# Editing a minibinder against the putative homing endonuclease P-TflXVII

The target is the putative homing endonuclease P-TflXVII from Tequintavirus.

Target sequence: MSLYKAYILANRDLTKIPKRTKIGISVNPHNRIQTLNLDNIVYRGFDDLYVYGIYETHNPRDLEAAAHIYFKKYRCNLKGFEGCTEFFDIHPLLAERFLLNTGAKKIYDPNTNLEEEV

Starting binder sequence: QVILSEEQIKALRALLRAMVNGDPTPVLFPEEMSKDASSIVLKAIAKFAKKAEKGKFDPEIIEKEVNEFVKKYPSEQ

Modelled complex:
């Protein structure tokens, strides 16, 4: 099993348009969200991102690549920060279903008692 | 050895077609995927996604390429 985990970030306010759902991989997804929030001060609509879920996968790089191309039609046109090309105007549930349907397993859900390591 | 079942191959084919057509509707795989099955599925997605991204996509050519790809993974009957 790779040290990299897949993760989904989403807006807490899902009524926002466009939605900004990020699909990525990281050794520590929690640290990734903190870095993105600091980088996104210029883009004020990003101040409500949170970790929607974290997933184990045997093939993290392939999973990320496949997800990004699968949703390319909905890619947000963001610029000026690391990871800006990895946001999609989709409901985070669609992103999650893609990961689960291609063999990833969810290991963190913010709506349960499971907690992510920091 | 059988890595992808007939139903998983059908699901893979449907997923590749949806991806090429820009349909974001998820395709459900009917069985739990082994590590090897997941790897094959993800590599197929990445390969065909690059072809779809180039924008020169002929449905007949894609069907032929999908058929050639899945022939590498026989299912036992």
């Amino acid at each position: 099993m790779s040290l990299y985990k897949a993760y989904i970030l989403a807006n807490r306010d899902l009524t926002k348009i466009p939605k900004r759902t990020k699909i990525g991989i990281s050794v520590n997804p929690h640290n990734r969200i903190q870095t993105l929030n600091l980088d996104n001060i210029v883009y004020r609509g990003f101040d409500d991102l949170y970790v929607y879920g974290i997933y184990e996968t045997h093939n993290p790089r392939d999973l990320e690549a496949a997800a990004h191309i699968y949703f390319k039609k909905y890619r947000c046109n963001l610029k000026g920060f690391e990871g800006c090309t990895e946001f999609f105007d989709i409901h985070p549930l669609l992103a999650e279903r893609f990961l689960l349907n291609t063999g990833a397993k969810k290991i963190y859900d913010p709506n349960t008692n499971l907690e992510e390591e920091v | 050895q059988v890595i992808l079942s007939e139903e998983q191959i059908k699901a893979l084919r449907a997923l590749l077609r949806a991806m090429v057509n820009g349909d974001p509707t998820p395709v459900l795989f009917p069985e739990e995927m082994s590590k090897d099955a997941s790897s094959i599925v993800l590599k197929a997605i990445a390969k065909f996604a690059k072809k779809a991204e180039k924008g020169k996509f002929d449905p007949e050519i894609i069907e032929k390429e999908v058929n050639e790809f899945v022939k590498k993974y026989p299912s036992e009957q």

All structures and binding effects described here come from computation, and none has been measured.

## Step 1: M19D/K35Y

In the starting binder, M19 in helix 1 rests against the target's Y70, and K35 in helix 2 lies against the target's H58. With M19D/K35Y the design ranks lower, so the start remains the running best. The complex cannot be modelled reliably, leaving no new contacts to read. A carboxylate is plausibly a poor substitute for methionine beside an aromatic ring, but either edit could be responsible.

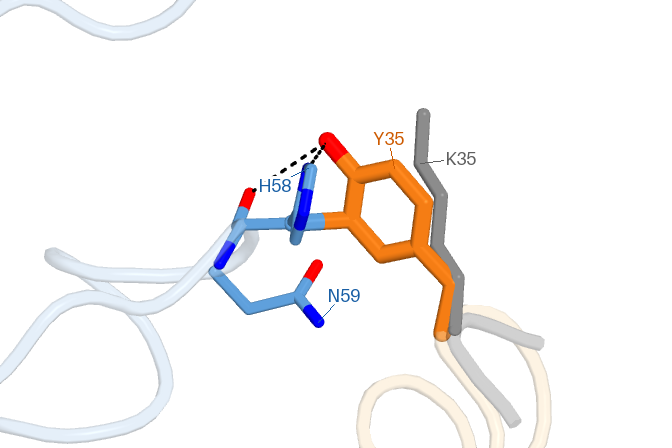
K35Y beside the target's H58 and N59, with the old side chain in gray, the new one in orange and target residues in blue. Dashes in these pictures mark polar contacts in a single prediction; only those that persist from model to model count as bonds in the text.

## Step 2: K35P/A46I

Both edits fall in helix 2, where K35 meets the target's H58 and A46 only grazes its I69. The pair ranks far higher and becomes the running best.

P35 keeps the H58 contact, while I46 spreads across the target's D62, A65, A66 and I69. In the binder's loop, G22 gains a backbone hydrogen bond to target Y74, and P24 settles against target L94. Isoleucine probably fills space that alanine left empty, and proline may steady the start of the helix, though their contributions cannot be separated.

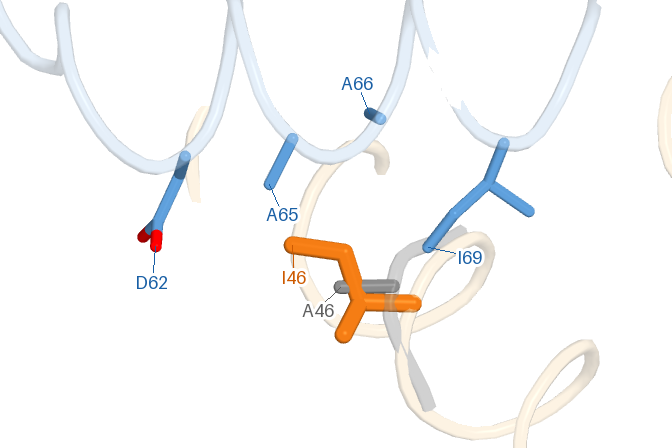
A46I with the target's D62, A65, A66 and I69.

## Step 3: A49G

The methyl group of A49, further along helix 2, sits against the target's I69. Removing it ranks higher, and A49G is carried forward.

G49 hardly reaches I69, but the binder's K50 now leans on that residue, and its P24 and T25 gain backbone hydrogen bonds to target Y70. Glycine usually costs a helix some stability, so the likely compensation is a closer fit around I69.

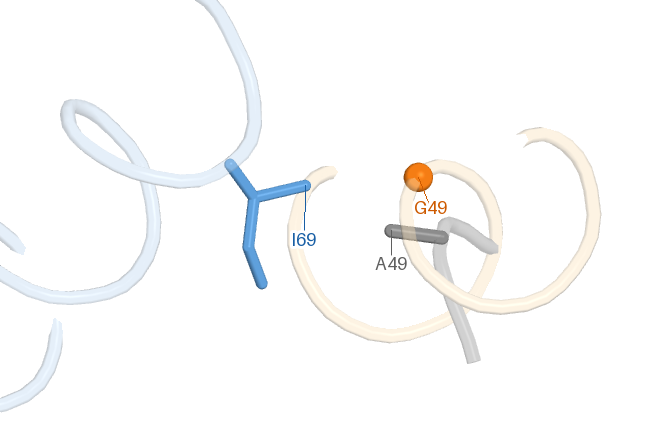
A49G next to the target's I69.

## Step 4: L42M

L42, in helix 2, nestles among the target's D62, L63, A66 and T102. Methionine here ranks lower and is dropped. M42 keeps D62 and L63 but loses A66 and T102, and a backbone hydrogen bond from binder D23 to target Y70 also goes. Branched leucine seems to fill this hollow in a way that a slender, flexible chain does not.

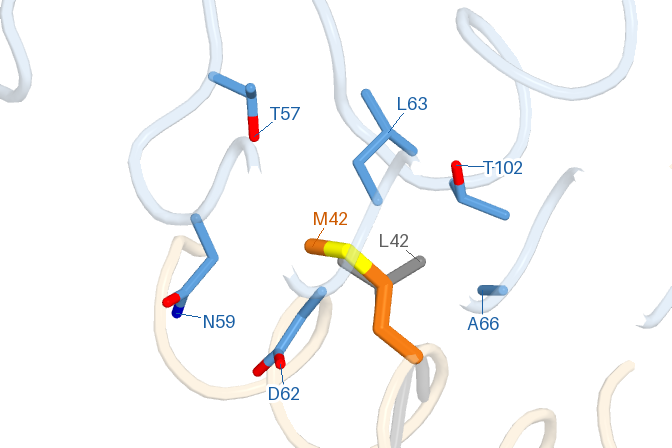
L42M among the target's T57, N59, D62, L63, A66 and T102.

## Step 5: P24T

The loop residue P24 touches the target's F71, Y74 and L94 and hydrogen-bonds to Y70 through its backbone. P24T ranks about level with the running best, which stays in place. Threonine contacts Y70, F71 and Y74, but not L94, and the backbone bonds from binder positions 23, 24 and 25 to Y70 disappear. Either those bonds contribute little or the new packing offsets them.

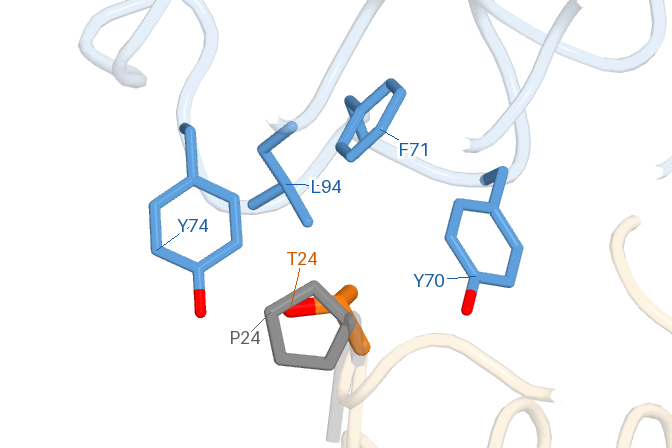
P24T with the target's Y70, F71, Y74 and L94.

## Step 6: M19L

This edit returns to M19, which lies against the target's Y70. The ranking is essentially unchanged, and methionine stays. Leucine makes the same contact, although the bond from binder D23 to Y70 is lost. The ring appears content with either nonpolar partner, which fits the suspicion about aspartate in step 1 without proving it.

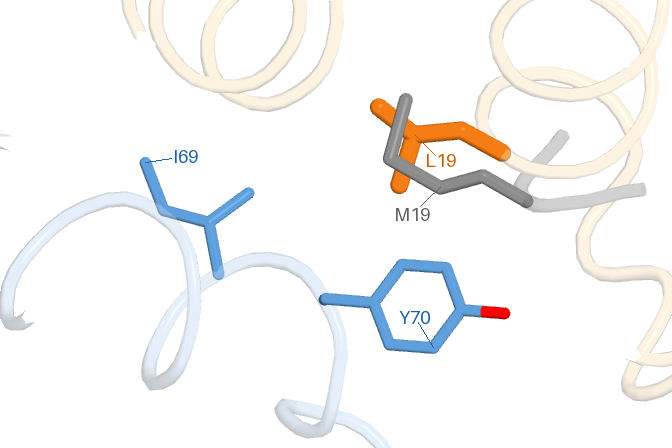
M19L beside the target's I69 and Y70.

## Step 7: K43Y/G49A

In helix 2, K43 forms a salt bridge with the target's D62, and G49 just brushes its I69. The double edit ranks far lower and is discarded.

Y43 finds no lasting partner, while A49 rests on I69 again. The binder's D23 and P24 lose their backbone bonds to target Y70, and P24 leaves target F71. Undoing step 3 probably explains part of the fall, and the broken salt bridge may add to it.

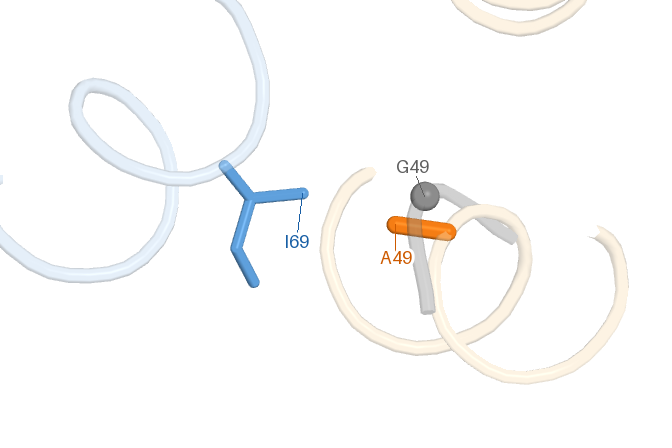
G49A next to the target's I69.

## Step 8: L28Q/I45L

L28 in the loop makes only glancing contact with the target's N101, whereas I45 in helix 2 sits against its A66 and F98. The result ranks no higher or lower to speak of, and neither edit is kept. Q28 remains peripheral and L45 holds both partners, while binder P24 and T25 lose their backbone bonds to target Y70. Nonpolar bulk at 45 seems to matter more than exact branching.

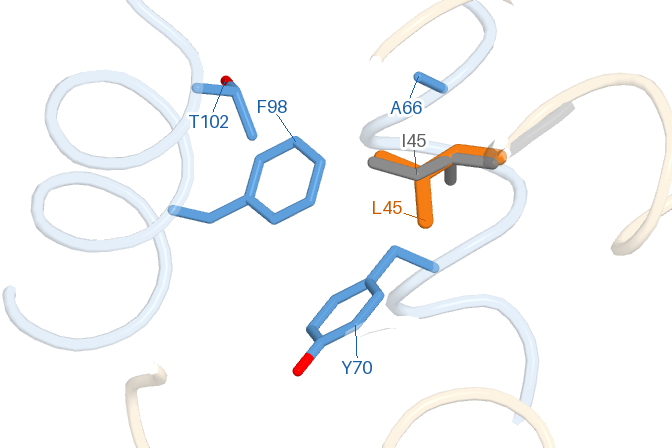
I45L with the target's A66, Y70, F98 and T102.

## Step 9: L28I/I45V

The same positions change, L28 at the fringe of target N101 and I45 against target A66 and F98. This pair ranks about even with the running best and is set aside. I28 still only skims N101. The shorter V45 keeps A66 but no longer reaches F98, and binder P24 loses its bond to target Y70. Reaching F98 from position 45 therefore looks dispensable, at least in this pairing.

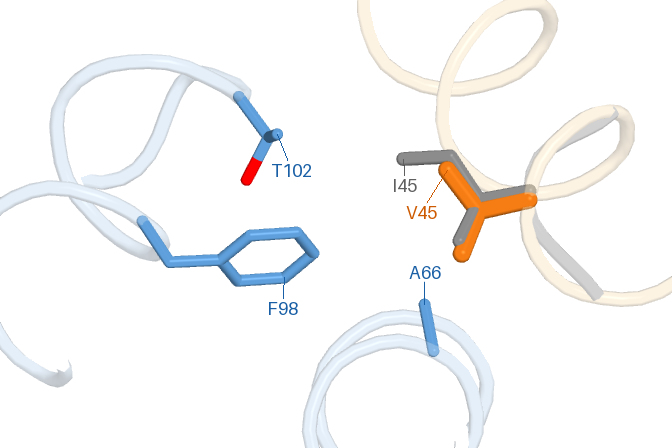
I45V with the target's A66, F98 and T102.

## Step 10: K43R

Here K43, the salt-bridge partner of the target's D62, becomes arginine. The ranking holds steady, so lysine is retained. R43 makes the same bridge, while the bond from binder D23 to target Y70 drops out. Read alongside step 7, this suggests that the positive charge is what counts, whichever residue supplies it.

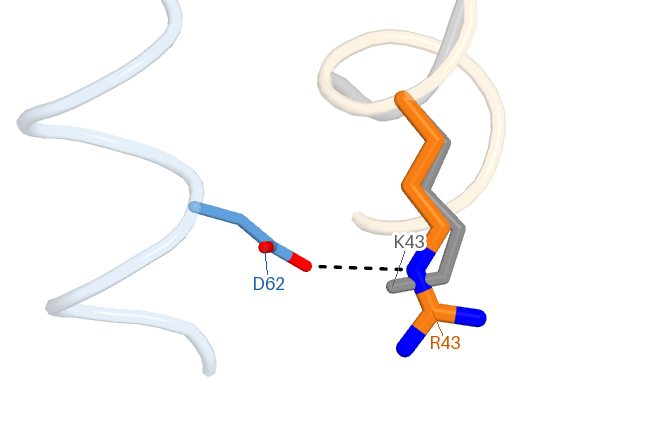
K43R with the target's D62.

## Step 11: S39G/V41L

Both residues in helix 2 make only light contact, S39 with the target's N59 and D62, and V41 with its T102. Together the edits rank lower and are left behind.

L41 now presses against T102, G39 keeps just a faint touch on N59, and binder P24 comes away from target F71. Glycine may loosen the helix here, or leucine may crowd T102, but the pair does not tell us which.

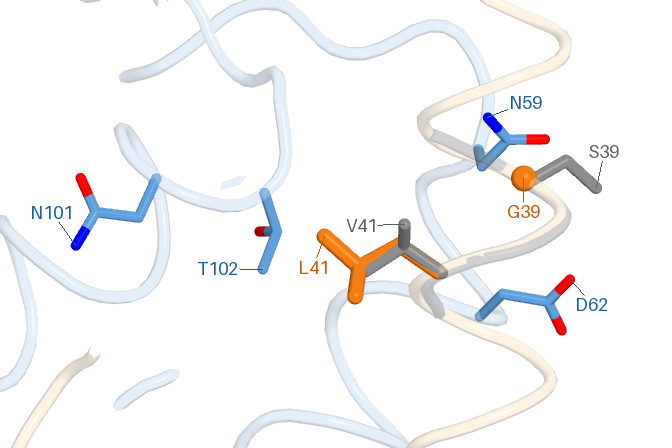
V41L and S39G near the target's N59, D62, N101 and T102.

## Step 12: S39D

Now S39, at the edge of the target's N59 and D62, changes alone. Aspartate ranks much the same and is not adopted. It hydrogen-bonds to N59 but brings a negative charge close to D62, and the two effects may cancel. Elsewhere, binder M33 picks up target G103, and binder P24 loses its bond to target Y70.

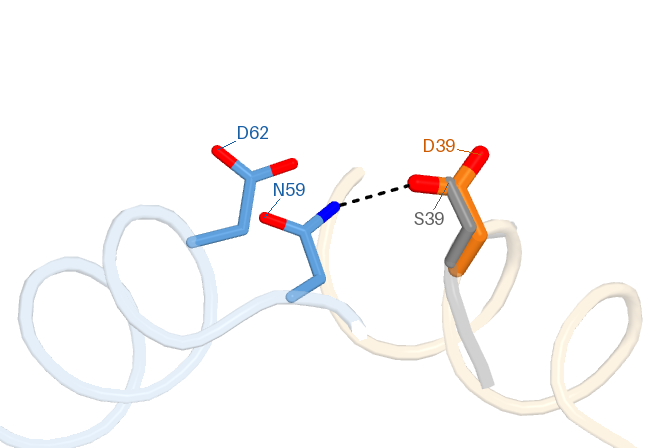
S39D beside the target's N59 and D62.

## Step 13: E53D

E53, in helix 2, lies along the target's K72 and forms a salt bridge with it. Shortening it to aspartate leaves the ranking about where it was, and glutamate stays. D53 preserves both interactions, presumably because the flexible lysine can adjust. The contacts of binder D23 with target Y70 and binder P24 with target F71 lapse at no evident cost.

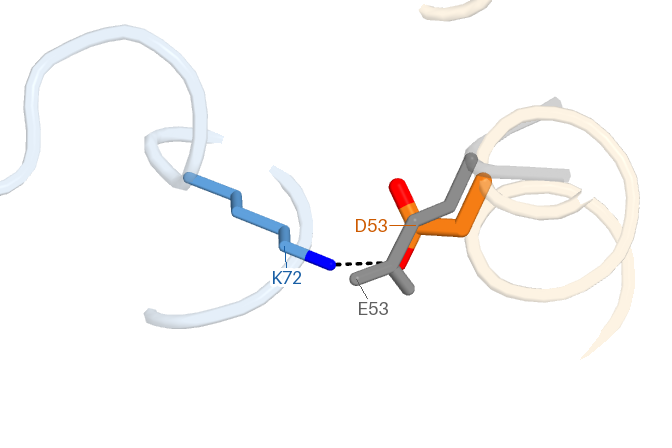
E53D with the target's K72.

## Step 14: K54A

K54, the next residue in helix 2, has no persistent partner on the target. With alanine there the design ranks higher, making it the new running best.

A54 has no such partner either, and binder D23 and P24 lose their backbone bonds to target Y70, so the contacts do not explain the gain. Alanine may favor the helix, or removing a positive charge may help near the target's K72 and K73, but both ideas are conjecture.

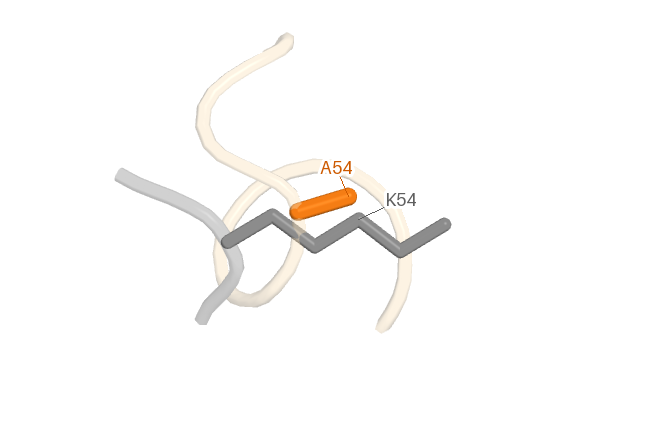
K54A, with no target residue close enough to be drawn.

## Step 15: P26V

In the loop, P26 rests against the target's L94 and R97. Valine ranks on a par with it and is not carried forward. V26 keeps both contacts, extends to target F98 and N101, and makes a backbone hydrogen bond to R97. The loss of proline's rigidity may offset these additions, a reminder that a richer interface need not mean tighter predicted binding.

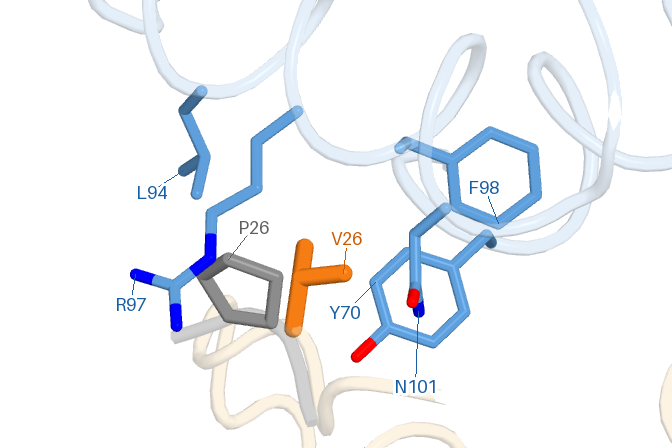
P26V among the target's Y70, L94, R97, F98 and N101.

## Step 16: L15K

Like M19, L15 reaches from helix 1 to the target's Y70. Lysine in its place ranks far lower, and leucine is kept. K15 still touches Y70, but the backbone hydrogen bond from binder V27 to target N101 is gone. The likely trouble is a charge in a nonpolar setting, which would be costly to strip of water and could disturb the neighboring loop.

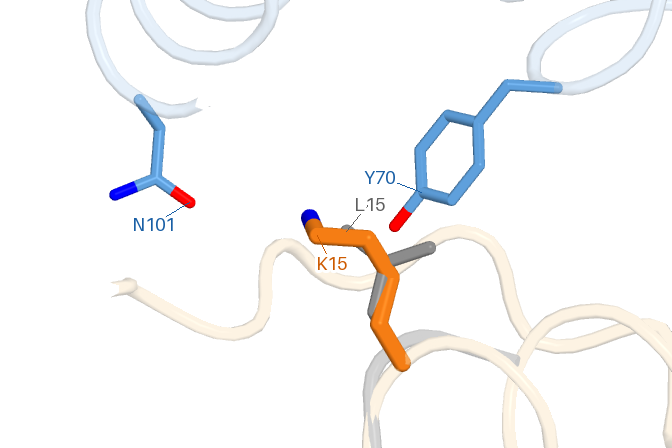
L15K with the target's Y70 and N101.

## Step 17: E53A

This edit removes the carboxylate of E53, which lies against the target's K72 and pairs with its charge. The design ranks lower, leaving the running best unchanged. A53 scarcely reaches K72, and the salt bridge is lost. Since aspartate served about as well as glutamate, the negative charge is probably what this position contributes.

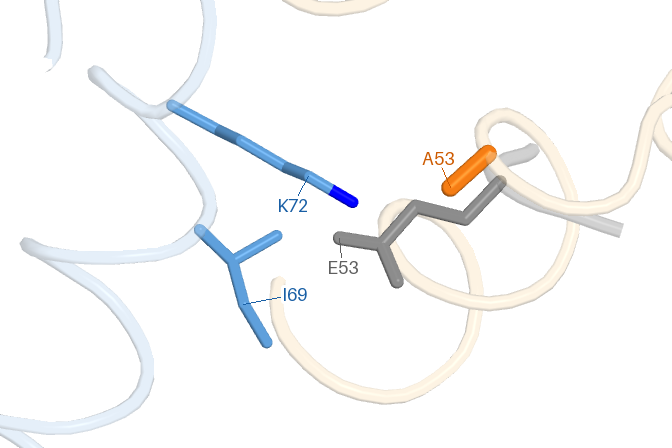
E53A near the target's I69 and K72.

## Step 18: G22V/T25L

Both loop residues hydrogen-bond through their backbones, G22 to the target's Y74 and T25 to its Y70. The combination ranks lower and is not kept.

L25 retains its bond, but V22 trades the Y74 bond for contact with target K73. Binder P24 also leaves target L94, and binder P26 leaves target R97. Valine may be unable to adopt glycine's backbone shape, shifting the loop, although T25L could share the blame.

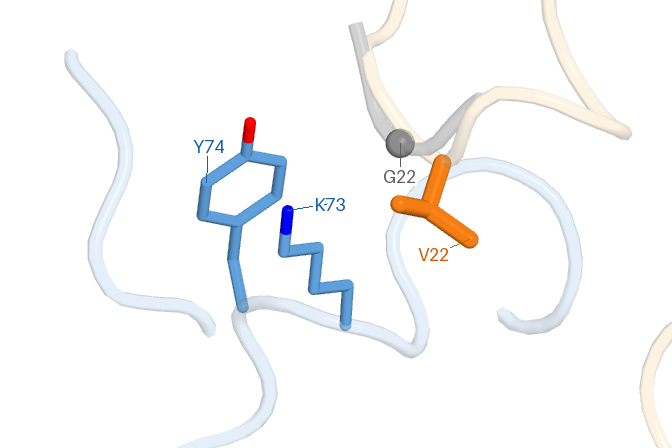
G22V beside the target's K73 and Y74.

## The resulting design

The best design overall carries K35P/A46I/A49G/K54A. It ranks far higher than the start, and its interface is predicted with confidence.

Final binder sequence: QVILSEEQIKALRALLRAMVNGDPTPVLFPEEMSPDASSIVLKAIIKFGKKAEAGKFDPEIIEKEVNEFVKKYPSEQ

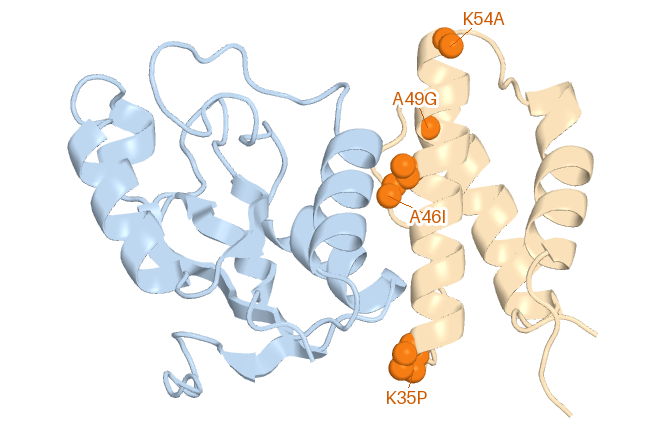
The whole final complex, with the target in pale blue, the binder in pale orange and the side chains that differ from the start as orange spheres.

## What this target wants from a binder

The predictions favor a nonpolar face on helix 2 laid along the target's stretch from D62 to I69. That means leucine rather than methionine at binder position 42, an aliphatic residue at 45, and glycine at 49, where even alanine seems to be in the way. Isoleucine at 46 and proline at 35 are favored as a pair. Complementary charges flank this face, with lysine or arginine at 43 for target D62, and glutamate or aspartate at 53 for target K72. Alanine is preferred to lysine at 54, for reasons that remain unclear.

On helix 1, the models favor nonpolar side chains against target Y70, with leucine at 15 and methionine or leucine at 19. The binder's loop adds backbone hydrogen bonds from G22 to target Y74, from T25 to target Y70, and from V27 and F29 to target N101. It tolerates threonine at 24 and valine at 26, and position 28 appears permissive.

The predictions argue most clearly against burying a charge at 15 or removing the acid at 53. Aspartate at 19, tyrosine at 35 or 43, S39G/V41L and G22V/T25L also warrant caution, though each was seen only as part of a double edit.